User: What surface does this 80-residue minibinder cover on its target, the cytochrome b5 heme-binding domain of the Caenorhabditis briggsae neuferricin homolog?

Target: KHVFTPEQLHFFDGSRDSKPCYLAILGRVYDVDGKKEYYGPGKSYHHFAGRDATRAFTTGDFTENGLVASTHGLSHDELLSIRDWVSFYDKEYPLVGVVA

Starting binder: MTIKEMAEKLKNEEVPIGNARLETEDGLIRAMRPPSAEDDKFKVMIQFSRNGTVKSLALPVEEVSEEVIEKALEEFKAEQ

Advisor: Its strands and loops lie across an aromatic patch that includes the target's Tyr38, Tyr45, Phe57, Trp85 and Phe88, bordered by polar residues such as Lys35, Thr58, Asp77 and Glu92. All structures and binding outcomes here are computed predictions, not measurements.

User: The first trial is Asn19Tyr, on the binder's first strand, where asparagine has no stable contact with the target. What happens?

Advisor: The design is predicted to bind far more tightly and becomes the running best. Tyr19 hydrogen-bonds to the backbone of target Thr58 and rests against Thr59, Gly60 and Phe62. The longer, aromatic side chain probably bridges a gap that asparagine cannot.

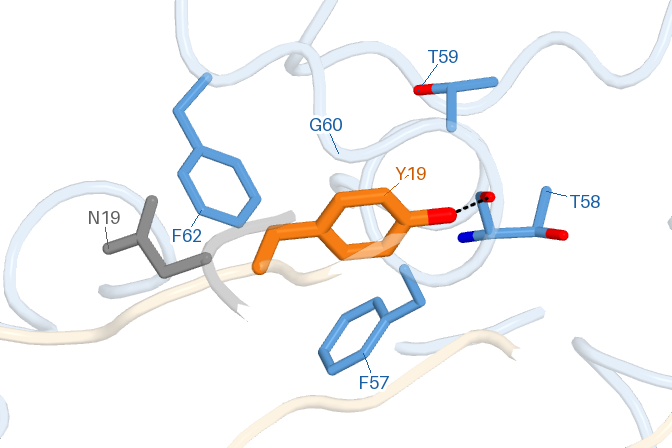
Asn19Tyr near target Thr58, Thr59, Gly60 and Phe62, with the old side chain gray, the new one orange and target residues blue. Only one of the repeated predictions is pictured each time, with dashes for its possible hydrogen bonds; only those that persist from model to model count as bonds in the text.

User: Binder Met32, on the second strand, touches target Phe57, Phe62 and Trp85. What does Met32Val do?

Advisor: It is predicted to impair binding greatly and is dropped. Valine keeps only Trp85, and binder Tyr19 loses its hydrogen bond. A short, branched side chain seems unable to span this aromatic cluster.

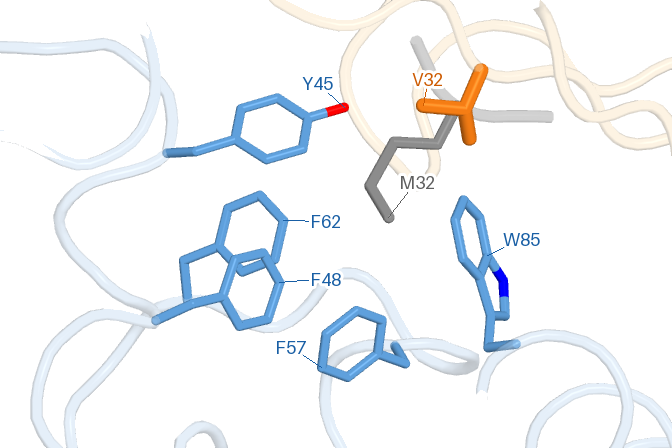
Met32Val near target Phe57, Phe62 and Trp85.

User: And Ala58Val, where the binder's fourth strand meets target Phe88?

Advisor: This is predicted to improve binding and is carried forward. Valine still touches Phe88, while binder Met45 gains contact with target Asp84. The extra hydrophobic bulk may fit the ring more snugly.

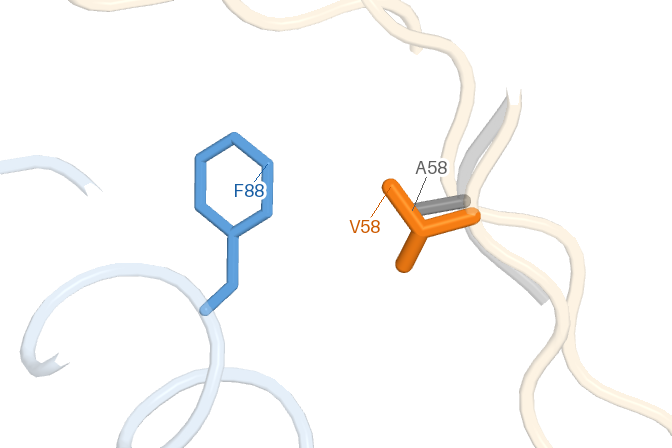
Ala58Val beside target Phe88.

User: On that strand, the backbone of Thr53 hydrogen-bonds to target Asp77. What about Thr53Gln?

Advisor: Predicted binding is about the same, so threonine stays. Glutamine makes the same bond, which presumably depends little on the side chain.

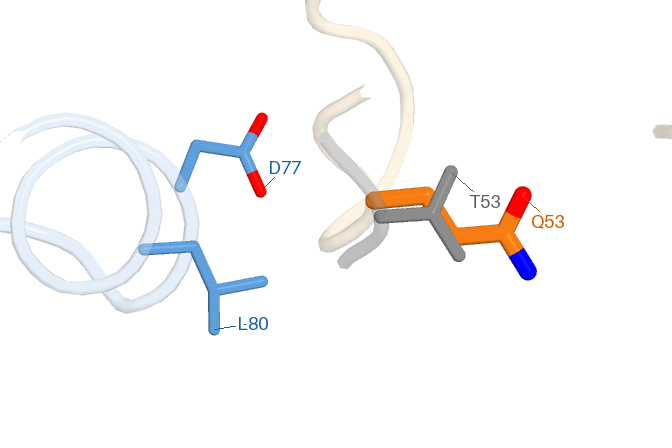
Thr53Gln near target Asp77 and Leu80.

User: Arg33Asn comes with Ser49Asn. Arg33 makes a backbone hydrogen bond to target Tyr45, and Ser49, on the third strand, touches target Asp77. How does the pair fare?

Advisor: The design is predicted to bind far more weakly and is discarded. Asn33 retains the backbone bond, while Asn49 only grazes Asp77. That small change hardly explains the loss, and neither substitution can be blamed alone.

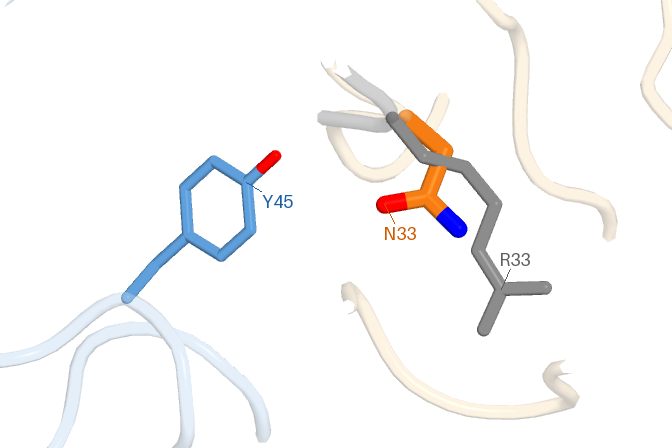
Arg33Asn beside target Tyr45.

User: What follows from Tyr19Ser, replacing the ring that lies along target Thr58, Thr59, Gly60 and Phe62?

Advisor: Predicted binding is far worse, so tyrosine remains. Serine finds no lasting contact, and binder Arg30 loses its bond to the backbone of target Thr58. A hydroxyl apparently does little here without the ring that carries it to the surface.

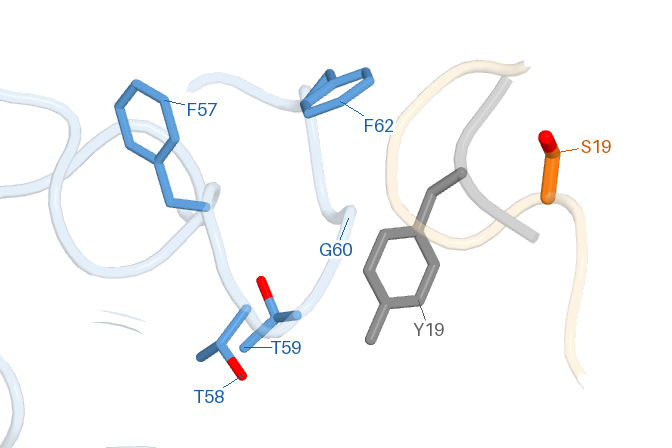
Tyr19Ser near target Thr58, Thr59, Gly60 and Phe62.

User: What about Ser36Arg with Ser49Ile? Ser36, in a binder loop, hydrogen-bonds to target Lys35 and Glu92, and Ser49 sits against target Asp77.

Advisor: Together they are predicted to impair binding severely, and neither is kept. Arg36 forms a salt bridge with Glu92 and Ile49 still meets Asp77, but binder Tyr19 loses its hold on target Thr58 and Thr59. The binder may shift in a way that costs more than the salt bridge returns.

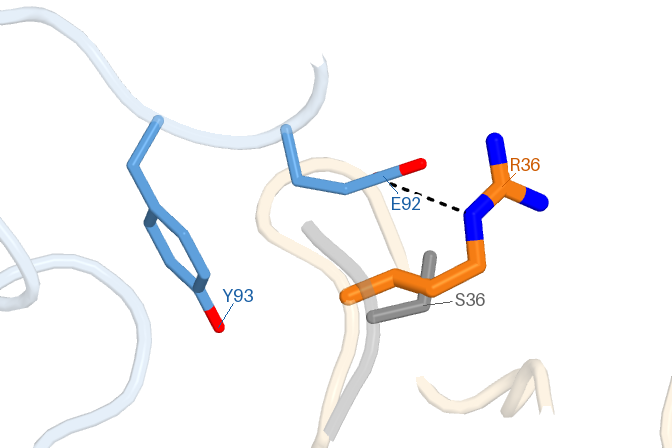
Ser36Arg near target Glu92 and Tyr93.

User: Binder Pro35 ends the second strand, nestled among target Lys35, Tyr38, Tyr39 and Tyr45. How does Pro35Met do?

Advisor: It is predicted to bind worse and is set aside. Of those partners, methionine keeps only Tyr38, although the backbone bond to target Tyr93 survives. Proline's compact ring probably suits this tyrosine pocket better than a flexible chain.

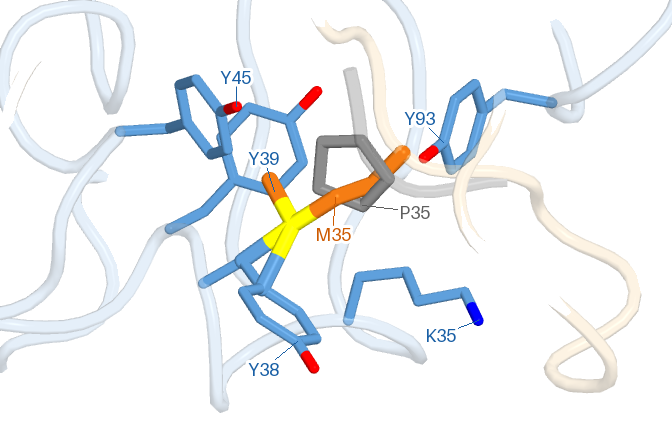
Pro35Met among target Lys35, Tyr38, Tyr39, Tyr45 and Tyr93.

User: Binder loop residue Ala37 touches target Glu92 and Tyr93, and its backbone hydrogen-bonds to Glu92. What does Ala37Val change?

Advisor: The design is predicted to bind more weakly, so alanine stays. Valine touches both residues but loses the hydrogen bond, perhaps because its branching displaces the loop.

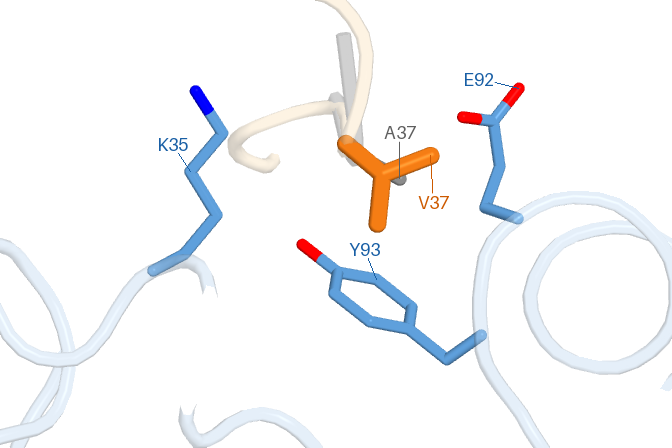
Ala37Val near target Lys35, Glu92 and Tyr93.

User: How about Met32Phe with Met45Phe? Met32 now contacts target Phe48, Phe62 and Trp85, while Met45, on the third strand, contacts target Asp84, Trp85 and Phe88.

Advisor: The pair is predicted to bind far worse and is dropped. Phe32 trades Phe62 for target Tyr45, Phe45 keeps its partners, and binder Tyr19 no longer packs against target Thr58 and Thr59. Two rigid rings may crowd the interface, though this trial cannot separate their effects.

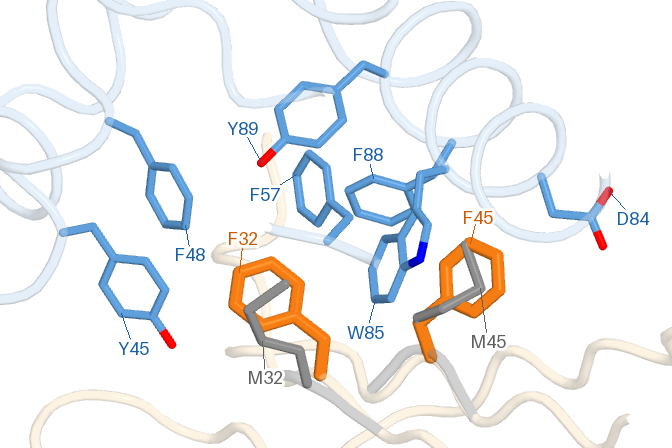
Met32Phe and Met45Phe near target Tyr45, Phe48, Asp84, Trp85 and Phe88.

User: And Ala37Asp, at the alanine lying against target Glu92 and Tyr93?

Advisor: It is predicted to impair binding and is not kept. Aspartate loses the backbone bond and Tyr93, merely brushing target Lys35 and Glu92. Repulsion from Glu92 could contribute, but since valine also loses the bond, limited room may be the shared cause.

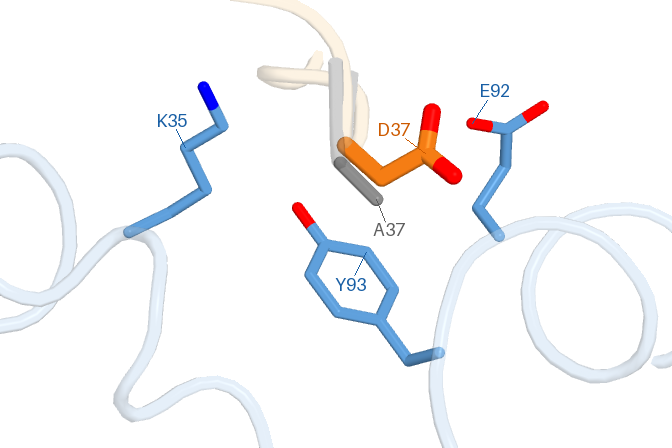
Ala37Asp near target Lys35, Glu92 and Tyr93.

User: Tyr19Leu comes with Ala37Gly. The tyrosine covers target Thr58 to Gly60 and Phe62, and the alanine meets target Glu92 and Tyr93. What is the result?

Advisor: Binding is predicted to be far weaker, and the running best stands. Leu19 makes no consistent contact, while Gly37 keeps only the backbone bond to Glu92. The resemblance to Tyr19Ser suggests that hydrophobicity alone cannot replace tyrosine, although glycine's share is not isolated.

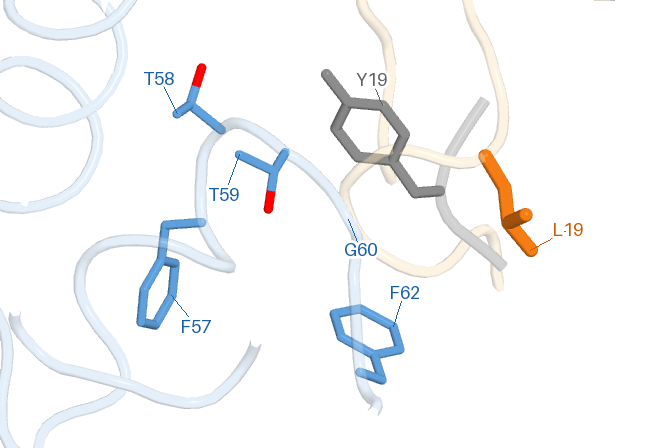
Tyr19Leu near target Thr58, Thr59, Gly60 and Phe62.

User: What about Pro34Val with Glu38Lys? Pro34, on the second strand, rests on target Trp85 and Phe88, while Glu38, in the loop, hardly reaches target Lys35 and Glu92.

Advisor: This design is predicted to bind better, and both substitutions enter the running best. Val34 keeps both aromatic partners and Lys38 only skims Glu92. Binder Ile17 gains target His47 and Phe62, and binder Tyr19 gains a bond to the backbone of target Thr59, though binder Ser36 loses its bond to Glu92. Valine may suit the strand, or lysine may ease repulsion from Glu92, but neither can be credited alone.

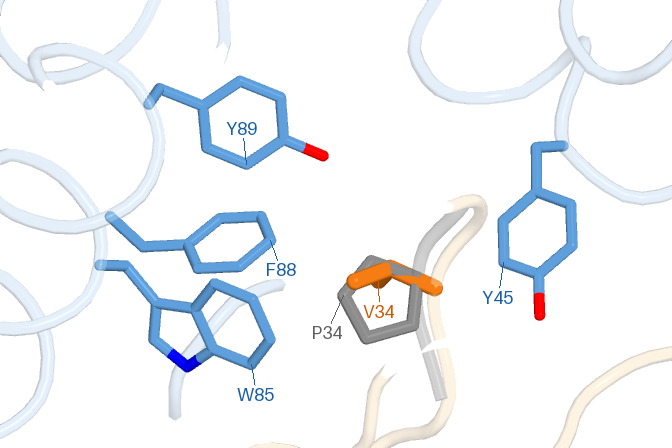
Pro34Val near target Trp85 and Phe88.

User: Ala37Gly now comes with Thr53Arg. Ala37 touches target Glu92 and Tyr93, and the Thr53 backbone bonds to target Asp77. What happens?

Advisor: Predicted binding is essentially unchanged, and neither is adopted. Both backbone bonds persist. Glycine gives up alanine's packing, but binder Ser36 and Lys38 gain contacts around target Lys91 and Glu92, which may compensate.

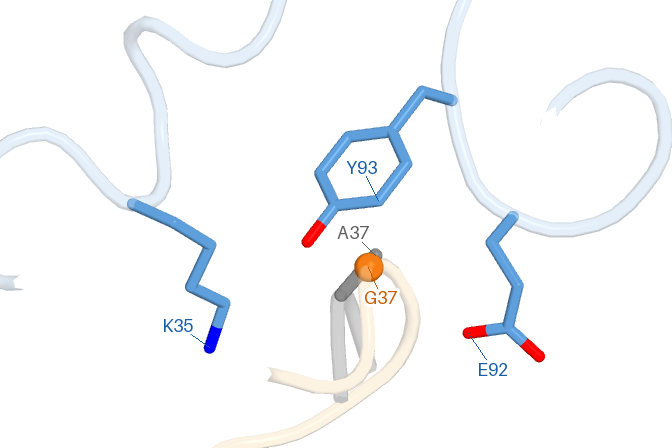
Ala37Gly near target Lys35, Glu92 and Tyr93.

User: Binder Arg50, on the third strand, has only a glancing contact with target Asp77. What does Arg50Leu do?

Advisor: It is predicted to bind about equally well, so arginine stays. Leucine is just as marginal to Asp77, suggesting that this side chain contributes little.

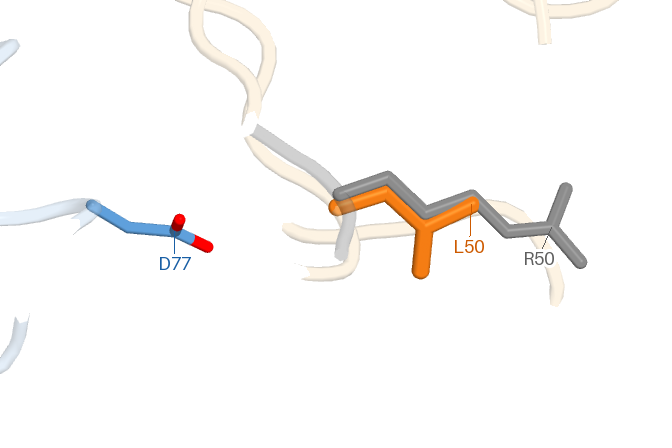
Arg50Leu near target Asp77.

User: And Met32Phe with Asp40Trp? Met32 touches target Phe48, Phe57, Phe62 and Trp85. Asp40, in the binder loop, forms a salt bridge with target Lys35 but lies near the like-charged target Glu37.

Advisor: Predicted binding stays about level, and the running best is retained. Phe32 keeps methionine's partners and adds target Tyr45, while Trp40 loses the salt bridge and scarcely reaches Lys35. Gains and losses may cancel, but phenylalanine appears tolerable at binder position 32 in this setting, with Met45 intact.

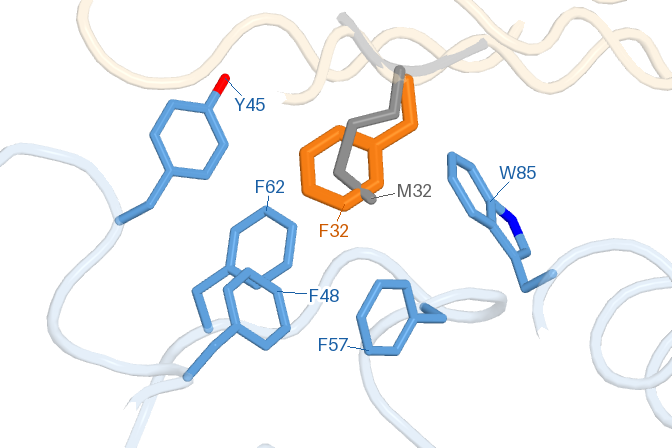
Met32Phe among target Tyr45, Phe48, Phe57, Phe62 and Trp85.

User: How do Val34Trp and Phe42Ile fare together? Val34 contacts target Trp85 and Phe88, and Phe42, on the third strand, contacts target Tyr38 and Tyr45.

Advisor: They are predicted to impair binding sharply and are discarded. Trp34 adds contacts with target Tyr45 and Glu92, but Ile42 loses Tyr45, and binder Pro35, Lys43 and Met45 each lose packing. Tryptophan may wedge the surfaces apart, the missing ring at position 42 may matter, or both.

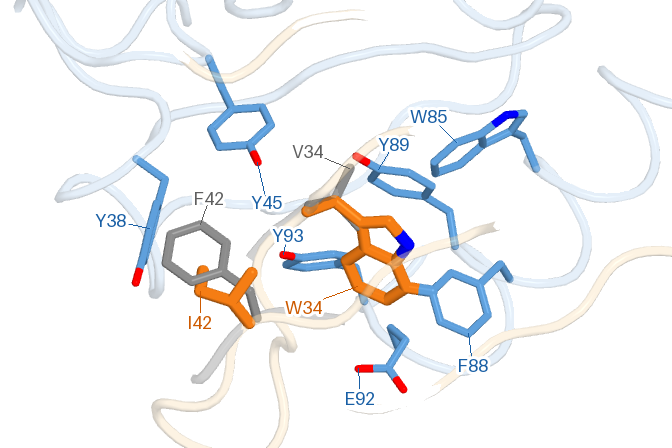
Val34Trp and Phe42Ile near target Tyr38, Tyr45, Trp85, Phe88 and Glu92.

User: What about Pro35Leu, at the proline surrounded by target Lys35, Tyr38, Tyr39 and Tyr45?

Advisor: The design is predicted to bind far more weakly, so proline remains. Leucine gains a backbone bond to target Tyr93 but loses Lys35 and Tyr39. As with methionine, hydrophobic bulk seems a poor replacement for proline's shape and rigidity.

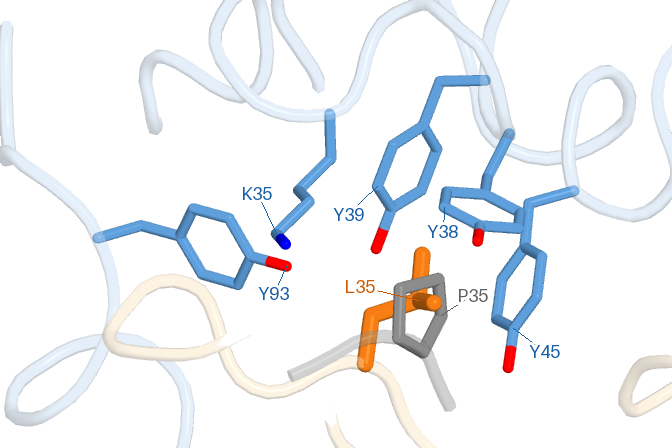
Pro35Leu among target Lys35, Tyr38, Tyr39, Tyr45 and Tyr93.

User: What does Met32Val do in the present running best, where methionine reaches target Phe48, Phe57, Phe62 and Trp85?

Advisor: It is predicted to bind worse and is dropped. Again valine retains only Trp85 and binder Tyr19 loses its bond to target Thr58, which supports the idea that this position needs reach.

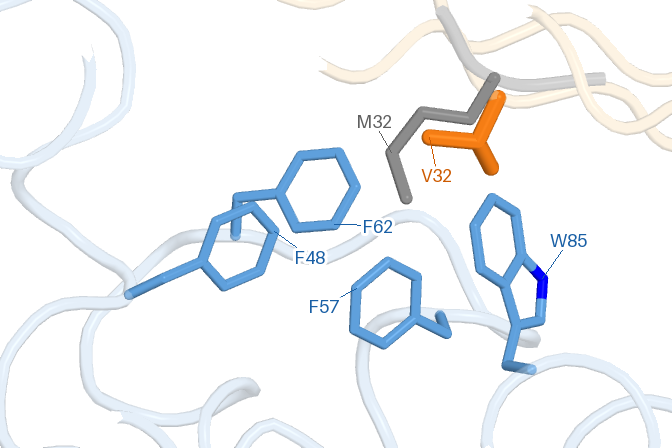
Met32Val near target Phe48, Phe57, Phe62 and Trp85.

User: Which design is best overall?

Advisor: The one carrying Asn19Tyr, Pro34Val, Glu38Lys and Ala58Val. It is predicted to bind far better than the start, with a confidently modelled interface.

Final binder: MTIKEMAEKLKNEEVPIGYARLETEDGLIRAMRVPSAKDDKFKVMIQFSRNGTVKSLVLPVEEVSEEVIEKALEEFKAEQ

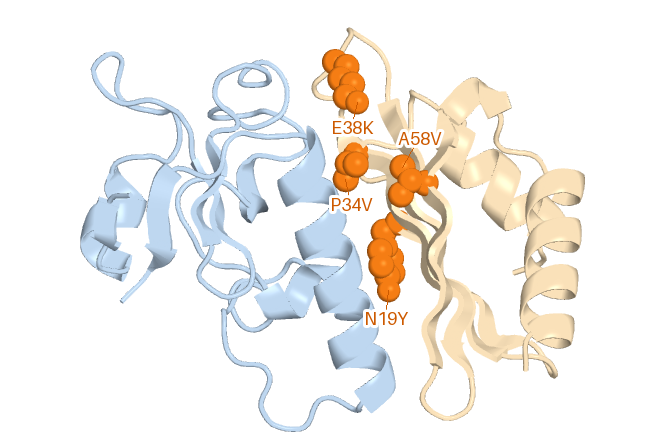
The final complex, with the target pale blue, the binder pale orange and the side chains that differ from the start as orange spheres.

User: What does this target want from a binder?

Advisor: The predictions favor well-fitted side chains across its aromatic patch. On the binder, that means tyrosine at 19 to reach the target backbone at Thr58 and Thr59, a long hydrophobic residue such as methionine at 32, and proline at 35 for the tyrosine pocket. They also favor valine at 58 against target Phe88, a small residue at 37, and Val34 with Lys38 as a pair. Binder Phe42 and Met45 add packing, while Arg30, Lys43, Gln47 and Ser56 supply polar contacts, though none of these is varied alone. Positions 50 and 53 appear tolerant.

The predictions argue against serine or leucine at 19, valine at 32, methionine or leucine at 35, and enlarging 37. Pairs that put tryptophan at 34, put phenylalanine at both 32 and 45, or replace Ser49 are also disfavored. A new contact seems to be worth little when the change unsettles the packing elsewhere.